Side-chain swaps in an antibody Fv designed against ZapA

The target is cell division protein ZapA from Aerococcaceae.

Target sequence: MERNLRFKAKIAGKEYTIVGQKSALHLNSVVDIVNNQLQQLTELTPELSNEDRSILMSVNAISDQLMKEQQILELEKEIEQLKTQIESKQSARPNYSRRDQSNSHQVPYERE

Starting Fv, numbered sequentially along each chain: VH: QITLKESGPTLVKPTQTLTLTCTVSGFSLRYSAVHWIRQPPGKALEWLGVIFFGGLKQYNAAFMSRLTITKDNSKNQVVLTMNNMDPVDTATYYCARSDYFDHSLDYWGQGTLVTVSS VL: DIQMTQSPSSLSASVGDRVTITCKASQDIGDDLAWYQQKPGKAPKLLIYDAKKLETGVPDRFSGSGYGTDFTFTISSLQPEDIATYFCQQSDETPVTFGQGTKLEIK

All structures and effects described here are predictions from a model, untested by experiment.

The first design makes the swap D32E in light-chain CDR-L1, and predicted binding is essentially unchanged. The model cannot place the starting Fv reliably on ZapA. The longer Glu32 rests against target Ser23, but brings no clear advantage, so the starting Fv remains the baseline, the best design so far.

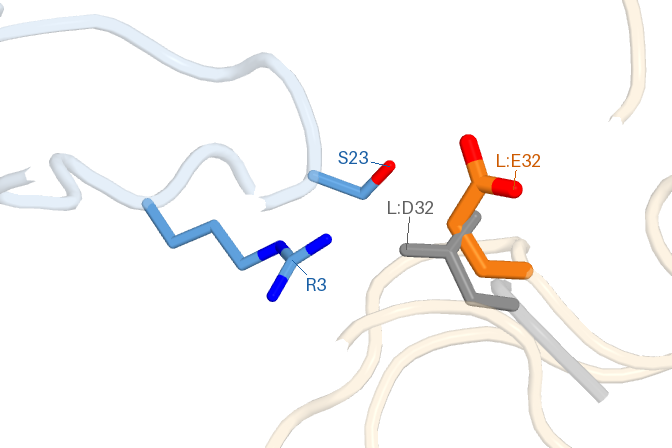
Light-chain D32E near target Arg3 and Ser23, with the old side chain gray, the new one orange and target residues blue. In every panel, a dashed line is a polar contact in that particular model; only those that persist from model to model count as bonds in the text.

Combining heavy-chain F52M and F53E in CDR-H2 with light-chain D92G in CDR-L3 gives a design that ranks lower. Two aromatic rings are removed, and one loop gains a carboxylate as the other loses one. Placement remains uncertain, so no contact explains the loss, and the swaps are dropped.

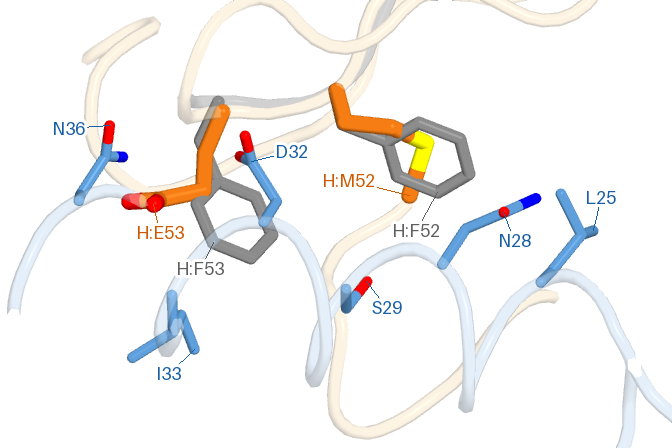
Heavy-chain F52M and F53E near target Leu25, Ser29, Asp32 and Ile33, with the old binder overlaid on the new pose.

Light-chain G30K, in CDR-L1, reduces predicted binding. A long, positive side chain replaces flexible glycine, but without a dependable structure the cause is unclear. Gly30 stays.

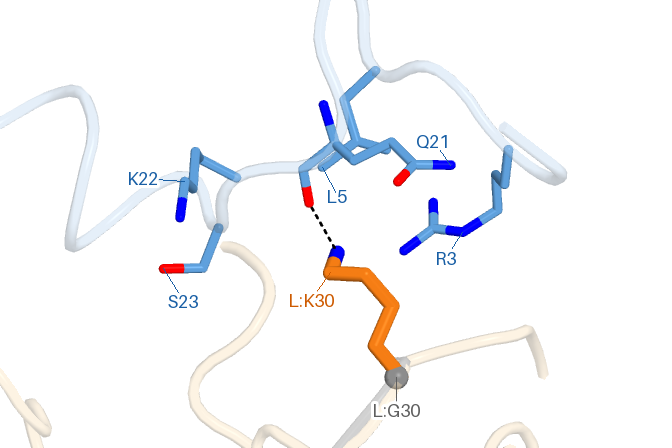
Light-chain G30K near target Arg3, Gln21 and Lys22, with the old binder overlaid on the new pose.

With light-chain D32Y, the Fv is more likely to bind, by the model. It now takes a defined position, with Tyr32 lying against target Arg3, Lys22 and Ser23 and hydrogen-bonding to the backbone of target Gln21. Tyrosine probably succeeds over either acid because it offers both a broad ring for packing and a hydroxyl. This design becomes the baseline.

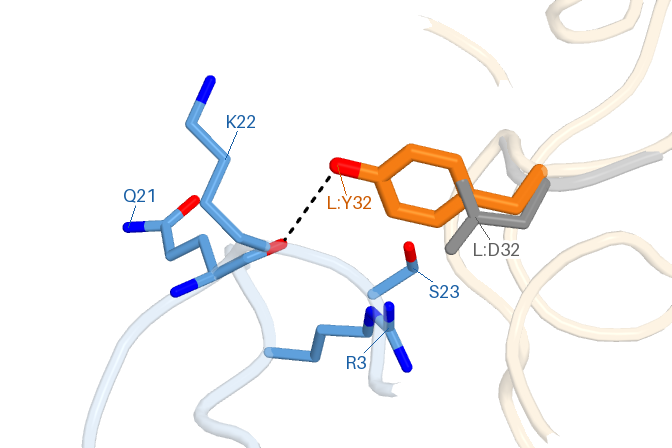
Light-chain D32Y near target Arg3, Gln21, Lys22 and Ser23, with the old binder overlaid on the new pose.

Heavy-chain Q58F in CDR-H2, paired with light-chain S91N in CDR-L3, ranks about the same. Phe58 trades a hydrogen bond to target Asn28 for packing, while Asn91, like serine, only grazes target Ser23 and Leu25. Heavy-chain Phe52 gains contact with target Ser29, but light-chain Tyr32 loses its bond to target Gln21. These changes may cancel, and neither swap is kept.

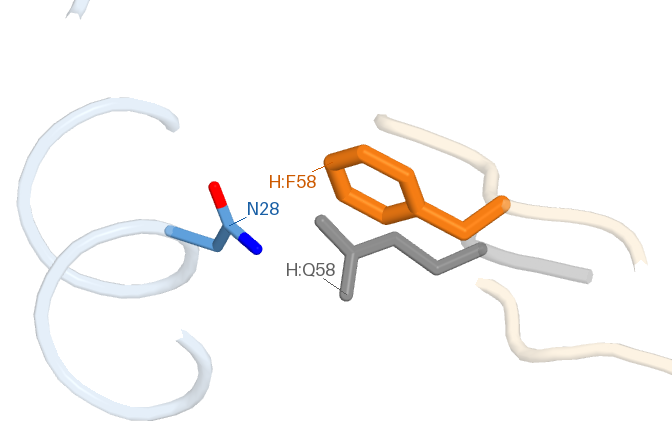
Heavy-chain Q58F beside target Asn28.

Heavy-chain Y31G in CDR-H1 and F53Y in CDR-H2 leave predicted binding much as it was. Position 31 has no consistent target contact with either residue. Tyr53 retains phenylalanine's contact with target Ile33, loses that with Ser29 and bonds through its backbone to target Asp32. The baseline stands.

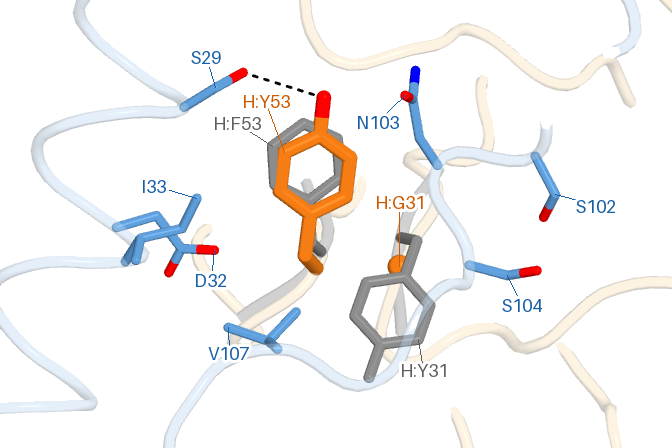
Heavy-chain F53Y and Y31G with target residues including Ser29, Asp32 and Ile33.

Light-chain G30T is predicted to destabilize the complex. Gly30 lightly touches target Arg3, whereas with threonine the Fv can no longer be placed reliably. A branched side chain may fit this loop poorly, and the swap is discarded.

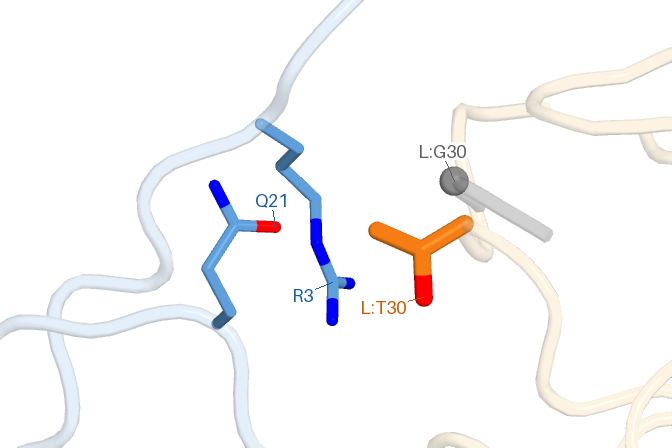
Light-chain G30T near target Arg3 and Gln21.

After heavy-chain Y100L in CDR-H3, the modelled interaction holds roughly steady. A backbone hydrogen bond to target His26 gives way to a glancing contact, suggesting that neither this bond nor the ring is essential. The baseline retains Tyr100.

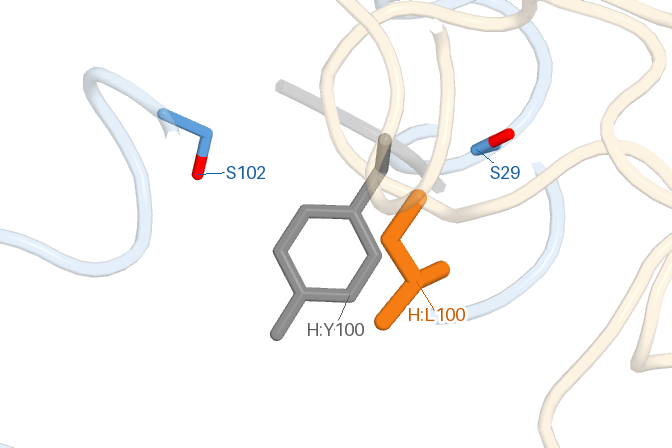
Heavy-chain Y100L with target Ser29 and Ser102.

A design carrying heavy-chain G54L and Q58L in CDR-H2 and H103S in CDR-H3 ranks lower. In the baseline, the Gly54 backbone bonds to target Asp32 and Asn36, and Gln58 bonds to target Asn28. His103 sits against target Leu25 and His26, bonding to the latter's backbone. The variant has no reliable placement and is set aside. Losing glycine's flexibility or histidine's ring could be responsible, but neither is tested alone.

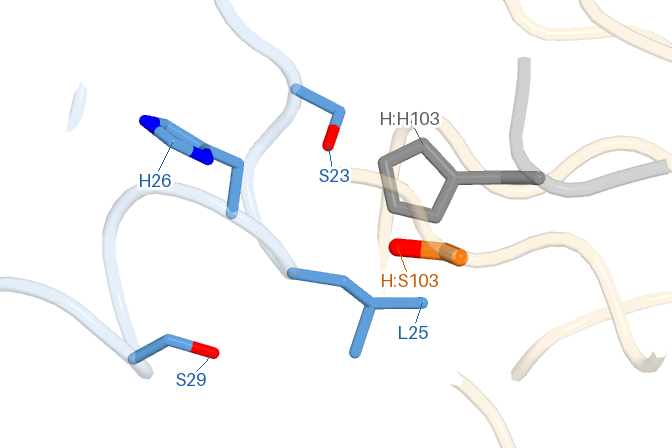
Heavy-chain H103S near target Ser23, Leu25, His26 and Ser29.

With heavy-chain Y107F in CDR-H3 and light-chain V96Y in CDR-L3, the modelled interaction gets much weaker. Tyr107 has no regular target contact, Val96 just reaches target Leu25, and the variant's position is uncertain. A bulky ring at 96 might crowd the site, although the lost hydroxyl at 107 could also matter. Both swaps are dropped.

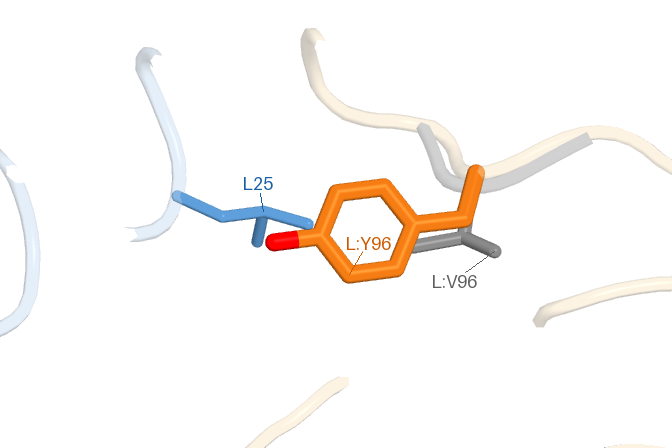
Light-chain V96Y near target Leu25, with the variant overlaid on the earlier pose.

Heavy-chain D102R, in CDR-H3, makes no appreciable difference to predicted binding. The Fv shifts, but neither residue consistently touches ZapA, which may explain why reversing the charge is tolerated. Asp102 stays.

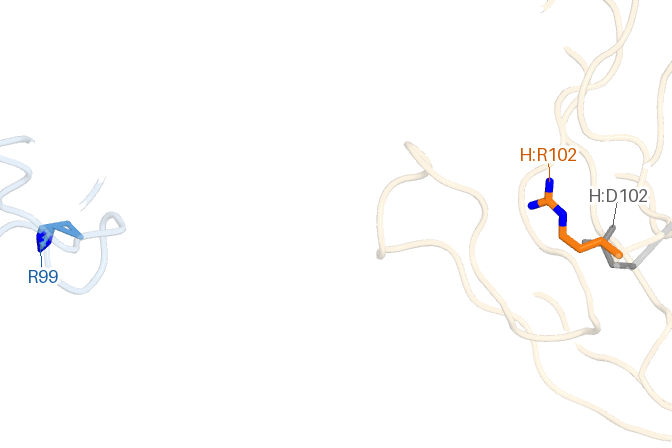
Heavy-chain D102R with target Arg99.

Together, heavy-chain A33I in CDR-H1 and F101Y in CDR-H3 are predicted to stabilize the complex. Neither old residue makes lasting contact, whereas Ile33 brushes target Ser29 and Tyr101 brushes target Lys22 and His26. As the Fv shifts, heavy-chain Phe52 replaces Phe53 against target Ser29, and heavy-chain His103 bonds to the backbone of target Leu25. The added bulk and hydroxyl may help by reseating the loops. Both swaps enter the baseline.

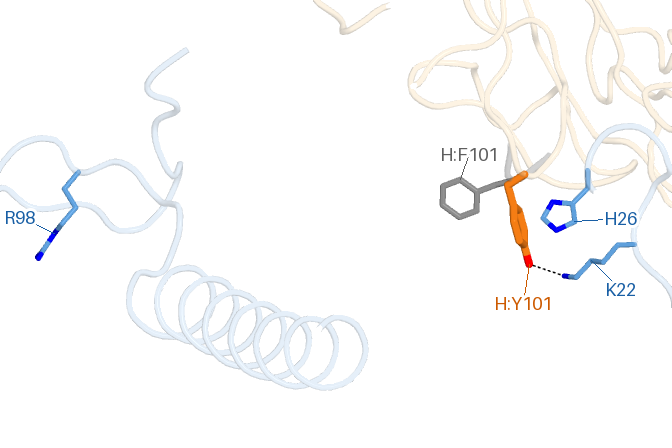
Heavy-chain F101Y with target Lys22, His26 and Arg98.

Heavy-chain S98A in CDR-H3, with light-chain G30S, improves predicted binding. Position 98 has no persistent target contact before or after, and heavy-chain Tyr100 loses its backbone bond to target His26. Ser30, however, packs against target Arg3, which glycine only grazes. Serine may be small enough to fit where lysine and threonine do not, though its effect cannot be separated from that of Ala98. Both are carried forward.

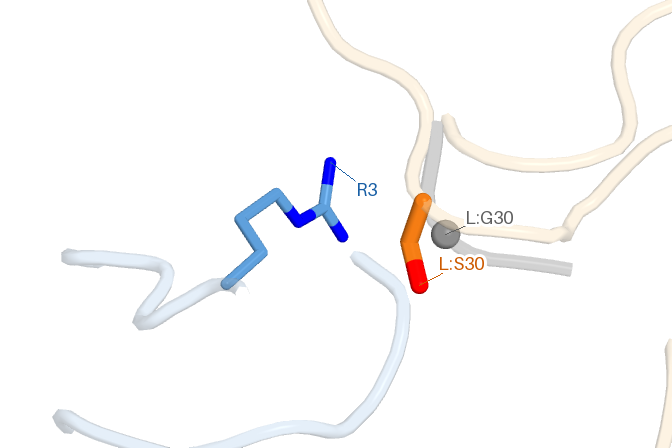
Light-chain G30S beside target Arg3.

The reversal Y32D in the light chain makes the Fv less likely to bind, by the model. The aspartate forms a salt bridge with target Arg3, but gives up tyrosine's bond to target Gln21 and its packing against Lys22 and Ser23. Light-chain Tyr67 also loses its bond to the target Arg3 backbone. Charge pairing apparently cannot replace these contacts, so Tyr32 stays.

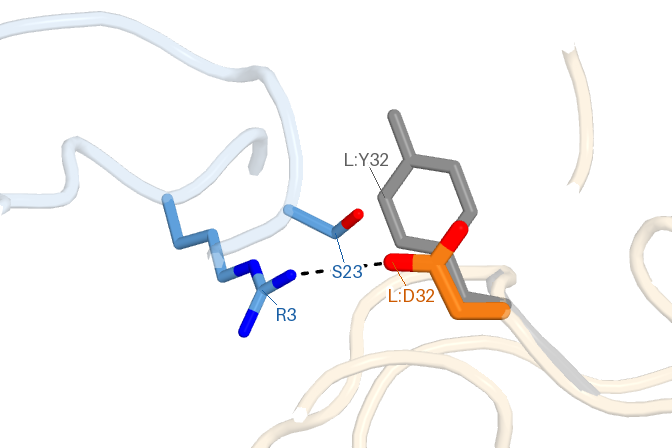
Light-chain Y32D near target Arg3 and Ser23, with the old binder overlaid on the new pose.

The design with light-chain S91T ranks higher. Threonine, like serine, only skims target Ser23 and Leu25, so its own contacts do not explain the gain. Elsewhere, heavy-chain Tyr101 gains a backbone hydrogen bond to target His26. The extra methyl group may adjust loop packing in a way asparagine does not. Thr91 joins the baseline.

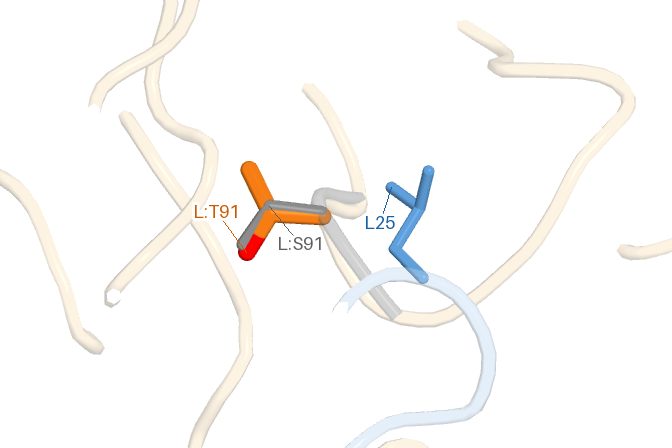
Light-chain S91T near target Leu25, with the old binder overlaid on the new pose.

With heavy-chain F53V and Q58L plus light-chain E93D in CDR-L3, the modelled interaction gets stronger. The smaller Val53 preserves hydrophobic contact with target Ile33 and adds a backbone bond to target Asp32. Leu58 cannot make glutamine's hydrogen bond and scarcely reaches target Asn28. Asp93 settles against target Ala24, where the longer glutamate only brushes Ala24 and Leu25. Heavy-chain Phe52 and light-chain Thr94 stop packing against target Leu25. The gains seem to outweigh the losses, but no single swap can take the credit. All three are kept.

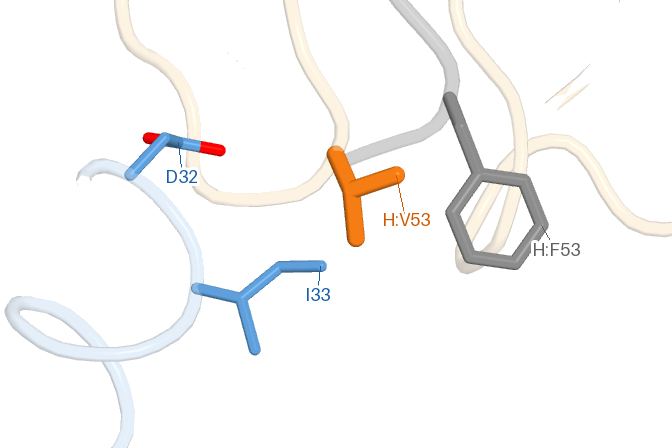
Heavy-chain F53V beside target Asp32 and Ile33.

This design is the best overall, ranking far above the start with a confidently modelled interface. It carries heavy-chain A33I, F53V, Q58L, S98A and F101Y, and light-chain G30S, D32Y, S91T and E93D.

Final Fv: VH: QITLKESGPTLVKPTQTLTLTCTVSGFSLRYSIVHWIRQPPGKALEWLGVIFVGGLKLYNAAFMSRLTITKDNSKNQVVLTMNNMDPVDTATYYCARADYYDHSLDYWGQGTLVTVSS VL: DIQMTQSPSSLSASVGDRVTITCKASQDISDYLAWYQQKPGKAPKLLIYDAKKLETGVPDRFSGSGYGTDFTFTISSLQPEDIATYFCQQTDDTPVTFGQGTKLEIK

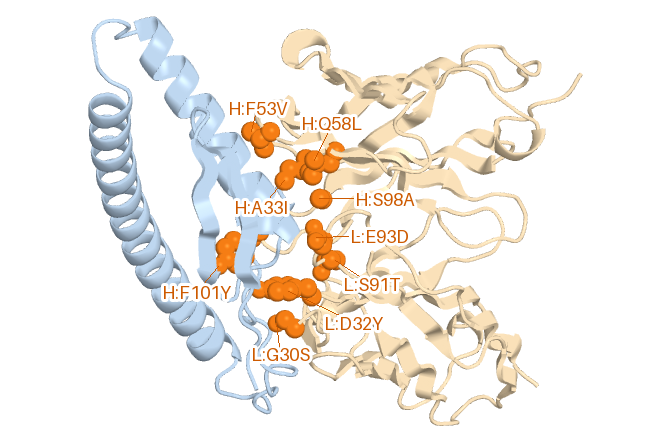
The final complex, with ZapA pale blue, the Fv pale orange and side chains that differ from the start as orange spheres.

In the light chain, the predictions favor tyrosine at 32, packing against target Arg3, Lys22 and Ser23 and bonding to the Gln21 backbone. Light-chain Asp28, a small Ser30, framework Tyr67 and a salt-bridging Asp92 surround target Arg3. The Asp92 backbone also bonds to those of target Ala24 and Leu25, with threonine preferred at light-chain 91 and a short aspartate fitting at 93.

In the heavy chain, they favor an aromatic Phe52 against target Asn28, Ser29 and Asp32, a hydrophobic residue at 53 against target Ile33, and backbone bonds from positions 53, 54 and 56 to target Asp32. Polar rings suit CDR-H3, where Tyr101 engages target Lys22 and His26, and His103 engages target Leu25 and His26.

The predictions disfavor an acid at light-chain 32 and lysine or threonine at light-chain 30. Combined swaps argue less certainly against enlarging light-chain Val96, removing light-chain Asp92, or replacing heavy-chain Phe52, Gly54 or His103.